# A Helical Minibinder Against a VapB45-like Protein

The target was a putative antitoxin from Microbacterium, a VapB45-like protein with a DNA-binding helix-turn-helix domain. The site examined was a largely helical surface near its C-terminus, mixing nonpolar and charged side chains. All structures and binding effects described here came from calculation rather than experiment.

Target sequence, possibly one domain of the protein: MLGLADEYTVPLYSQAEAARIIGEPENTVRNWARGYAYRTTDGPKTSLSLITVSPHPFSRMSVPFVGLAEAYVIASLKKAGVPMQRIRPAVEAIRNEMGTAEALLSERLKTDGSEVLFDYVEGNGLTRSGLAVVRNKQGVIPEVVADYLQTISYVDGLVESFRPIRYGGTVFVDPRINAGRPSFVETGVRIIDVENRVAAGEPIAEVADDYDLDPDEIVRVIAADRAA

Starting binder: MTREKVLKSLVSLIIELIRLYPEHSEELVSILKKNAGNLIAFLDGIGEFKDKYVTNEEDSKEFKKIKSEMLDKLVKYLLEQ

Here is the predicted structure of the unmutated complex.
Amino acid sequence: MLGLADEYTVPLYSQAEAARIIGEPENTVRNWARGYAYRTTDGPKTSLSLITVSPHPFSRMSVPFVGLAEAYVIASLKKAGVPMQRIRPAVEAIRNEMGTAEALLSERLKTDGSEVLFDYVEGNGLTRSGLAVVRNKQGVIPEVVADYLQTISYVDGLVESFRPIRYGGTVFVDPRINAGRPSFVETGVRIIDVENRVAAGEPIAEVADDYDLDPDEIVRVIAADRAA
Amino acid sequence: MTREKVLKSLVSLIIELIRLYPEHSEELVSILKKNAGNLIAFLDGIGEFKDKYVTNEEDSKEFKKIKSEMLDKLVKYLLEQ
């Protein structure tokens, strides 16, 4: 782990919640969370899972914020066109090239991981054992991946919070705020509180007024959540 | 289909706005044509229209009322999915 405070490593999300936040099907996130469980002196640990998970025997919350952030970065690879069967090899290649298991959480992904990102995105379906083809454009990463990474805030080179791209920059997720629940950037209000009142039939203008929100941003969030 | 109902809501708003601002009908139709498949871009275009042409308090209240009625219908359709 990154040595982050407990807020970043405690389970905060179910796999269904994580999927909704990052805009991926629940089965996709479940596949990324799957791995081999083993025990260390620091407690249970998962090998071969693509994202960090912390299973709890009496809770459906198994995904900590760091696992959510990893899933978000992996979603960028999928969005960029990496086939599902290539996602695991791509993540493993990135971690190997950067020399760290925490590669997906690191700001260095933008520079030290760029050649592997380019190879897997531009070479769709090609097998990469070692460094087969290198197109060295210094500081270049695939545009779709770059769009996702630009929504991530880093502190000391490690993920701090992010604004899920599906909401257009008006929603953030920060494990220190609202227990990591998605919240409107402008007000800090949880999106679920607003969505629940609208779903109960309250007029959008009244809900927006009550929370000091732009009605258009409420519609943006509802449209995004219903499209999934 | 929810897409058809969403589109009908956008068209309905444009028709109401043309009634209020017939001198801007070509610009209003253009906003719809350019953005019919992108709800967020449509709403942005309507916001820009408001900023340019809706300058007094009475007109602003009428604009907000018409838009609010459209947004309520739109959300109802989105929630029906």
């Amino acid at each position: 782990m990154l040595g982050l405070a407990d807020e970043y490593t405690v389970p905060l999300y179910s796999q269904a919640e994580a999927a909704r936040i990052i805009g991926e099907p629940e089965n996709t996130v479940r596949n990324w969370a799957r791995g081999y469980a083993y025990r260390t002196t620091d407690g249970p640990k998962t090998s071969l899972s693509l994202i960090t998970v912390s299973p709890h025997p009496f809770s459906r919350m198994s995904v900590p914020f760091v696992g959510l952030a990893e899933a978000y970065v992996i979603a960028s690879l999928k969005k960029a066109g990496v086939p599902m069967q290539r996602i695991r090899p791509a993540v493993e290649a990135i971690r190997n090239e950067m020399g760290t298991a925490e590669a997906l959480l690191s700001e260095r992904l933008k520079t030290d991981g760029s050649e592997v990102l380019f190879d897997y995105v531009e070479g769709n379906g090609l097998t990469r054992s070692g460094l087969a083809v290198v197109r060295n454009k210094q500081g270049v990463i695939p545009e779709v991946v770059a769009d996702y990474l630009q929504t991530i805030s880093y502190v000391d080179g490690l993920v701090e919070s992010f604004r899920p791209i599906r909401y257009g920059g008006t929603v953030f997720v920060d494990p220190r705020i609202n227990a990591g629940r998605p919240s409107f950037v402008e007000t800090g209000v949880r999106i679920i509180d607003v969505e629940n009142r609208v779903a109960a039939g309250e007029p959008i203008a009244e809900v927006a007024d009550d929370y000091d929100l732009d009605p258009d941003e409420i519609v943006r969030v509802i449209a995004a959540d219903r499209a999934a | 289909m929810t897409r058809e109902k969403v589109l009908k809501s956008l068209v309905s708003l444009i028709i109401e706005l043309i009634r209020l601002y017939p001198e801007h009908s070509e610009e209003l139709v253009s906003i719809l044509k350019k953005n019919a498949g992108n709800l967020i871009a449509f709403l942005d275009g309507i916001g820009e229209f408001k900023d340019k042409y809706v300058t007094n308090e009475e007109d602003s209240k009428e604009f907000k009322k018409i838009k609010s009625e459209m947004l309520d219908k739109l959300v109802k359709y989105l929630l029906e999915q």

Residues numbered up to 81 belong to the binder, and higher numbers to the target. Initially, helix 4 of the binder laid L71, V75, L78 and L79 across a nonpolar patch formed by V198, A199, I204, V219, I222 and A223. K67 formed a salt bridge with D216, and D72 hydrogen-bonded to the I204 backbone. From helix 3, I40 rested on R220, and L43 on D216 and V219. Each design was built from, and compared with, the best one so far, called the baseline.

## Helix 4 and the nonpolar patch

The first design combined K67->H, S68->L and L78->Y, and the prediction was enhanced binding. S68 had only grazed A205, whereas leucine settled against A205 and P215, plausibly burying more nonpolar surface. H67 replaced the salt bridge to D216 with a hydrogen bond and packing. Y78 kept A223 but gave up I222, and D72 lost its backbone hydrogen bond. No single mutation could be credited, and all three entered the baseline.

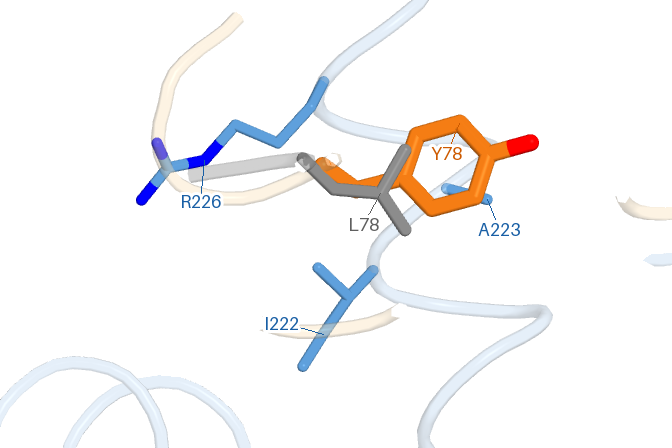
L78->Y beside target I222, A223 and R226, with the old side chain gray, the new one orange and target residues blue. Throughout, dashed lines are the polar contacts of just the one model drawn; the text counts only contacts that most of the models share.

The variant with L71->F and L74->V was predicted to have much lower affinity. L71 had nestled against P215, D216 and V219, while L74 only brushed V219. No reliable bound structure emerged, so crowding by the phenyl ring remained a conjecture.

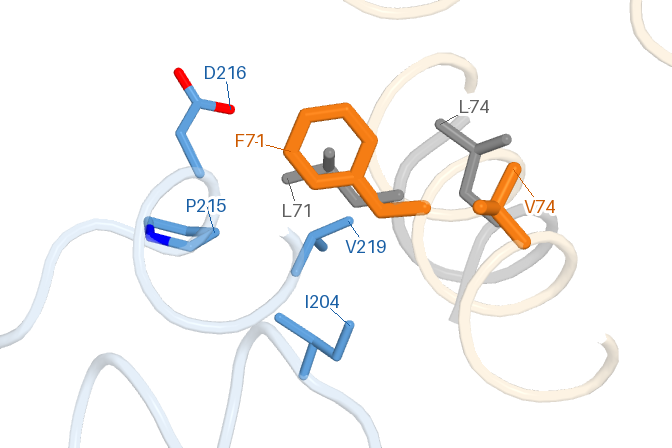
L71->F and L74->V near target I204, P215, D216 and V219.

With I40->L, L71->S and D72->L applied, modelled binding weakened greatly. I40 had been resting on A223, and D72 lightly touching I204. The variant could not be placed with confidence, although serine would be expected to cover V219 poorly.

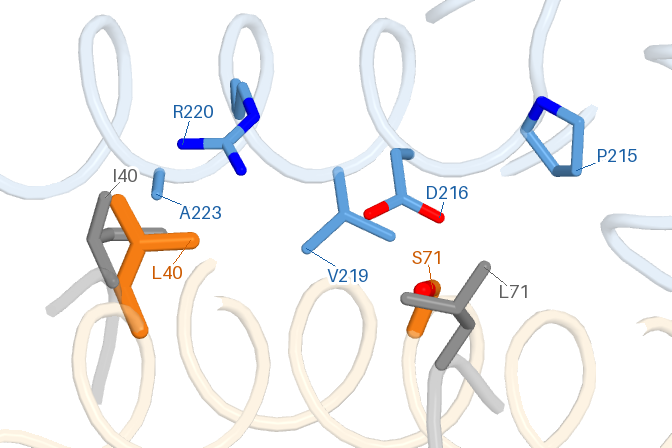
I40->L and L71->S overlaid on the baseline pose, near target P215, D216, V219, R220 and A223.

E62->K with L71->S appeared, in the model, to impair binding severely. Position 62 had no stable target contact before or after, which pointed toward position 71. Serine only skimmed I204, D216 and V219, and L43 also lost V219. In addition, D44 came near the like-charged D216. Lost nonpolar packing probably contributed.

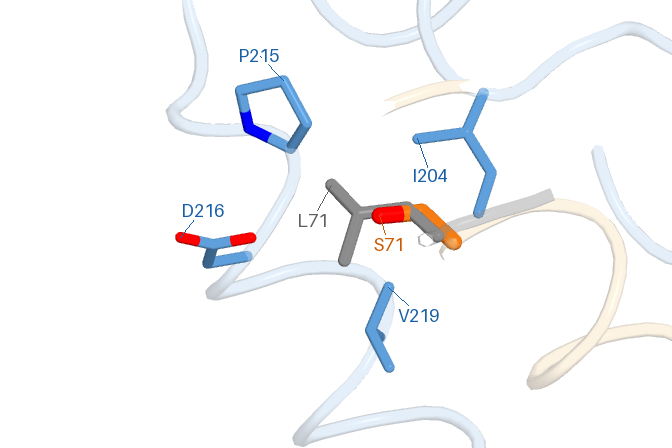
L71->S near target I204, P215, D216 and V219.

Introducing D72->Y and V75->F sharply lowered predicted affinity. V75 had fitted against V198 and I222 in the middle of the patch. Two aromatic rings may have been too bulky here, but there was no dependable complex to show it.

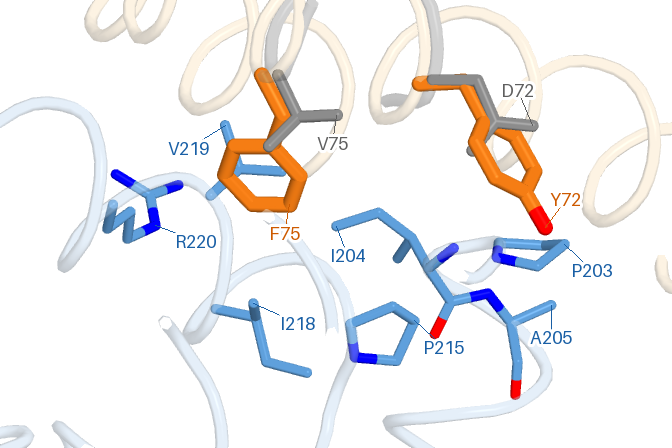
D72->Y and V75->F overlaid on the baseline pose, near target P203, I204, A205, P215 and V219.

## Helix 3 and the charged edge

The pairing of I40->V and H67->N merited a look, as it greatly impaired computed binding. Valine, one carbon shorter than isoleucine, lost A223 and scarcely reached R220. Asparagine kept the hydrogen bond to D216 without histidine's packing. L79 also lost its contacts with I222 and R226, suggesting that the effect spread along the interface despite a few new contacts elsewhere.

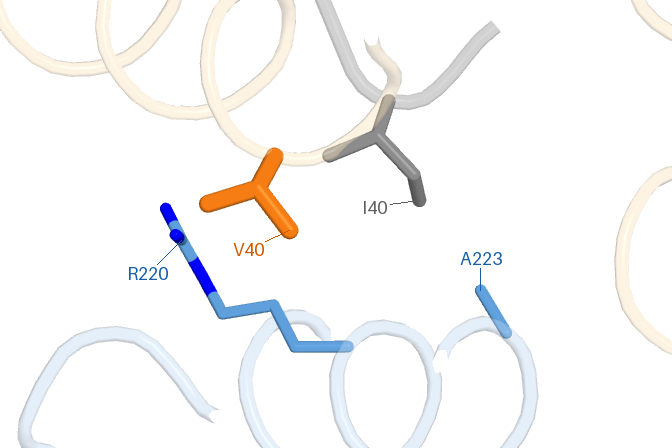
I40->V near target R220 and A223.

For I40->V, D44->P and H67->F, the prediction was greatly reduced binding. No trustworthy arrangement was found. Proline could not preserve the salt bridge from D44 to R220 and may have distorted helix 3, while phenylalanine could not supply the hydrogen bond from H67 to D216.

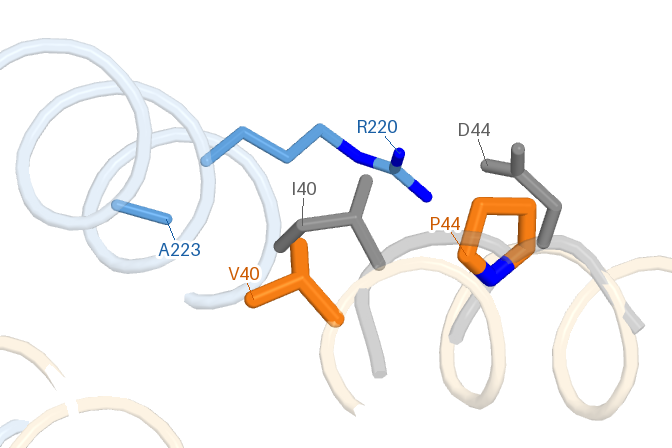
I40->V and D44->P overlaid on the baseline pose, near target R220 and A223.

The L43->F, L68->V and Y78->W variant was computed to be strongly affinity-reducing. The original residues had packed against V219, the A205 and P215 pair, and A223, respectively. All three shapes changed at once and the resulting placement was uncertain, so the cause stayed unresolved.

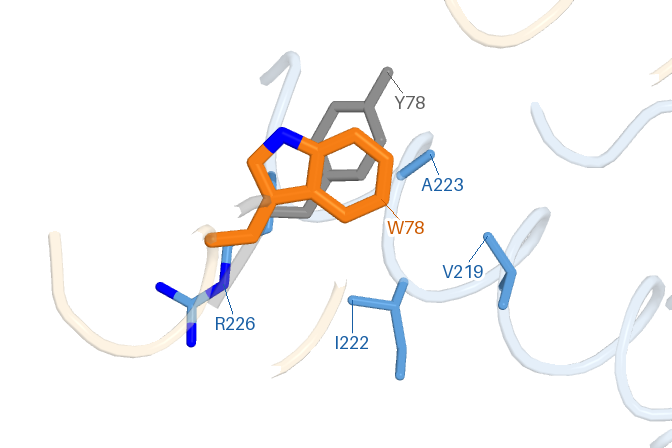
Y78->W near target V219, I222, A223 and R226.

## The flanks and C-terminal end of helix 4

When V29->I and L74->I were applied, predicted binding strengthened. The contacts explained little of this. Position 29, in helix 2, made no lasting target contact, and position 74 still just brushed V219. D72 regained its hydrogen bond to the I204 backbone, but H67 lost its own to D216, and L43 loosened from V219. A subtle adjustment of the binder's internal packing was one possibility. Both mutations joined the baseline.

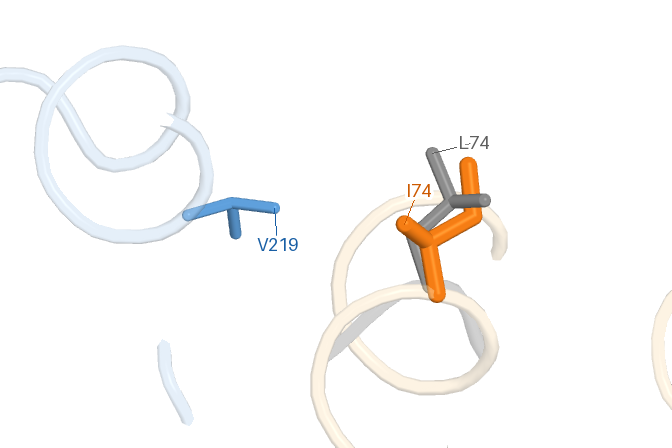
L74->I beside target V219.

L43->R with L79->Y appeared to impair predicted binding greatly. L43 had made only glancing contacts, whereas arginine formed a salt bridge with D216 but also approached the positive R220. Tyrosine kept the packing of L79 on V198, A199 and I222 and added a hydrogen bond to the E195 backbone, while V75 lost V219. Repulsion and disturbed central packing may have outweighed the new bonds.

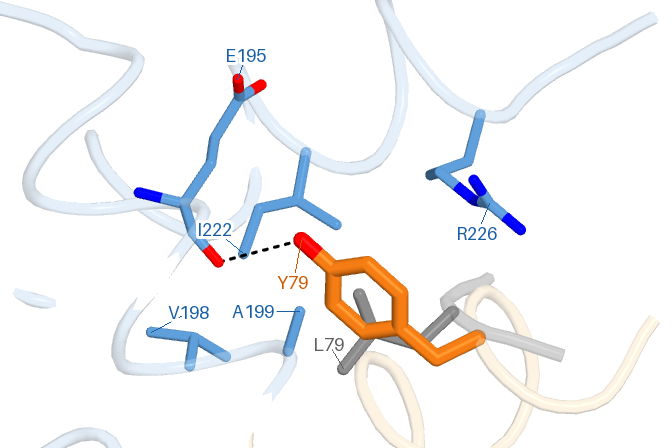
L79->Y near target E195, V198, A199, I222 and R226.

Introducing D72->Q and Q81->D lowered computed affinity. Glutamine preserved the hydrogen bond to the I204 backbone but not the packing against that residue, hinting that the shorter aspartate fitted more closely. At the binder's tip, Q81 had grazed R226, and aspartate formed no persistent contact despite its complementary charge.

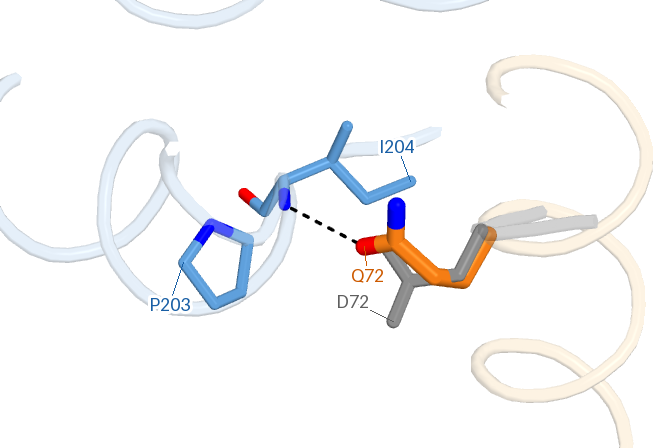
D72->Q near target P203 and I204.

D44->L with L71->A deserved attention for its large predicted loss of binding. The mutations removed the charge that paired with R220 and most of the side chain covering P215, D216 and V219. Either could have mattered, and no convincing complex was obtained to separate them.

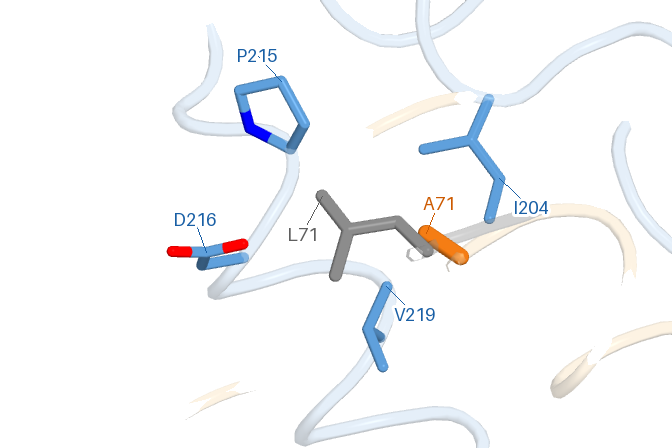
L71->A near target I204, P215, D216 and V219.

For L68->F and Y78->W, the prediction was much weaker binding. Phenylalanine retained A205 and P215, and tryptophan extended beyond A223 to V219, I222 and R226. However, V75 lost V198 and V219, and I40 lost A223. The larger rings seemed to gain contact at their neighbors' expense.

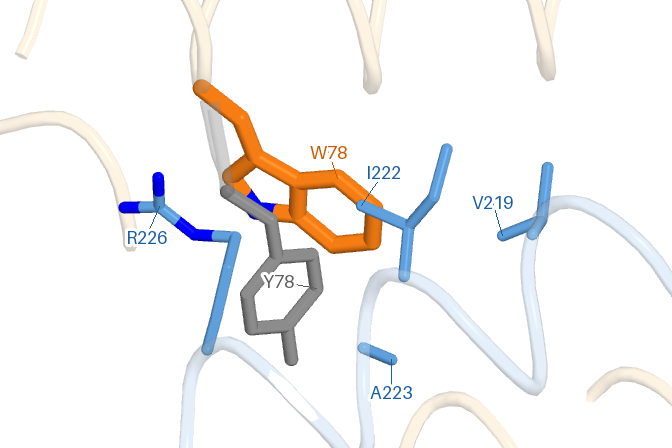
Y78->W near target V219, I222, A223 and R226.

The D72->H and L79->V variant was affinity-reducing in the model. Histidine lost both the hydrogen bond and the packing at I204. Valine kept A199 and the backbone hydrogen bond to R226 but no longer reached V198 or I222, suggesting that this end of the patch suited a longer aliphatic side chain.

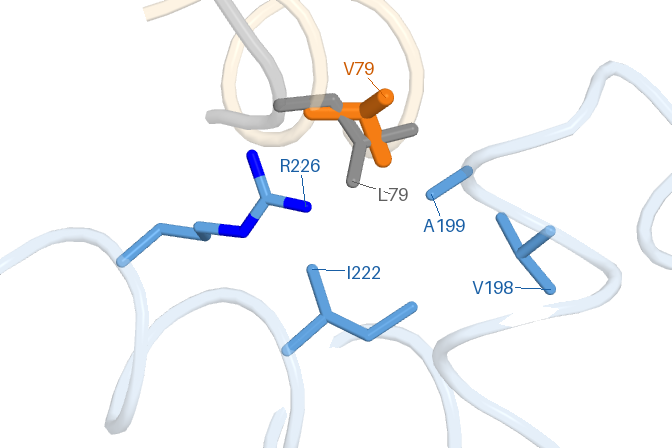
L79->V near target V198, A199, I222 and R226.

## Positions 40 and 71, opposite R220 and V219

With L17->G, I40->N and L71->A applied, predicted binding remained about the same. Position 17, in helix 1, had no regular target contact. Alanine surrendered most of the packing of L71, and D72, V75 and L79 each lost a contact. Asparagine, however, exchanged the packing of I40 on R220 and A223 for hydrogen bonds to R220 and the R166 backbone, and rested on G168. L43 also closed onto D216, V219 and R220. These gains along helix 3 may have offset the losses along helix 4. The baseline was retained.

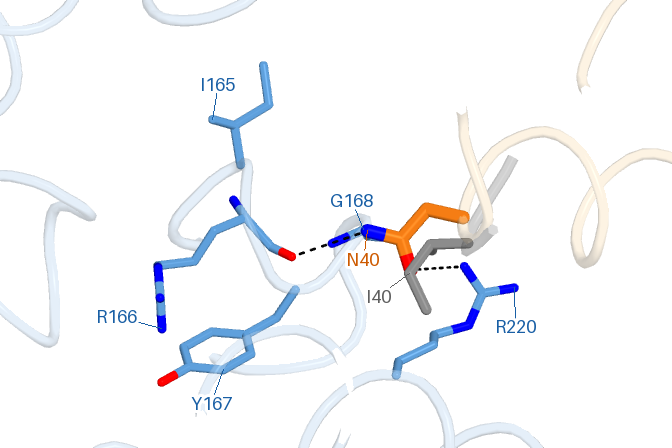
I40->N, with the baseline binder overlaid on the new pose, near target R166, Y167, G168 and R220.

I40->W with L71->Q appeared to impair modelled binding severely. A bulky indole replaced the isoleucine beside R220 and A223, and a polar amide replaced the leucine over V219. Both were plausible mismatches, though no credible bound structure was available to confirm either.

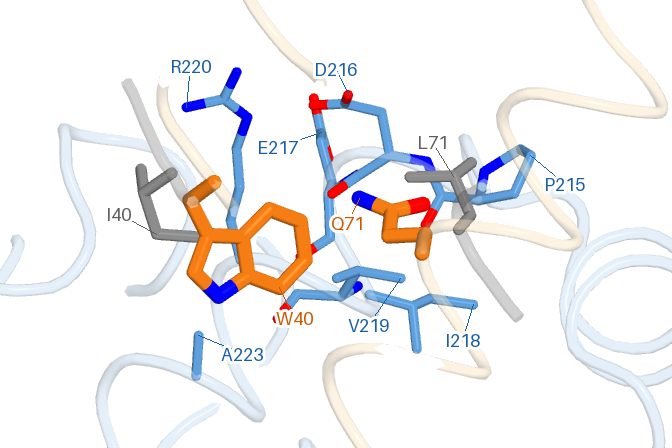
I40->W and L71->Q overlaid on the baseline pose, near target P215, D216, V219, R220 and A223.

## The interface as a whole

The best design carried V29->I, K67->H, S68->L, L74->I and L78->Y. It was predicted to bind far better than the starting binder, with a confidently modelled interface.

Final binder: MTREKVLKSLVSLIIELIRLYPEHSEELISILKKNAGNLIAFLDGIGEFKDKYVTNEEDSKEFKKIHLEMLDKIVKYYLEQ

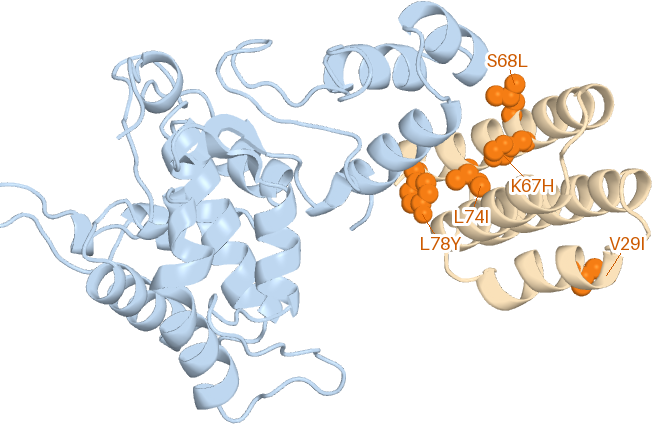
The final complex, with the target pale blue, the binder pale orange and side chains that differ from the start as orange spheres.

Because mutations always came in groups, preferences at single positions remained inferences. The predictions favored an aliphatic stripe along helix 4: L68 against A205 and P215, L71 over P215, D216 and V219, a compact V75 among V198, I204, V219 and I222, and L79 reaching V198, A199 and I222. Beside it, they favored Y78 and I40 on A223, with aspartates at the edges, D72 bonding to the I204 backbone and D44 pairing with R220.

They disfavored designs with aromatic rings at 68, 71, 75 or 79, tryptophan at 40 or 78, arginine at 43 near R220, or replacements for either aspartate. Replacing L71 was tolerated only when helix 3 made new contacts through N40 and L43. Overall, the predictions favored closely fitting, moderately sized nonpolar side chains over larger ones that added contacts while displacing their neighbors.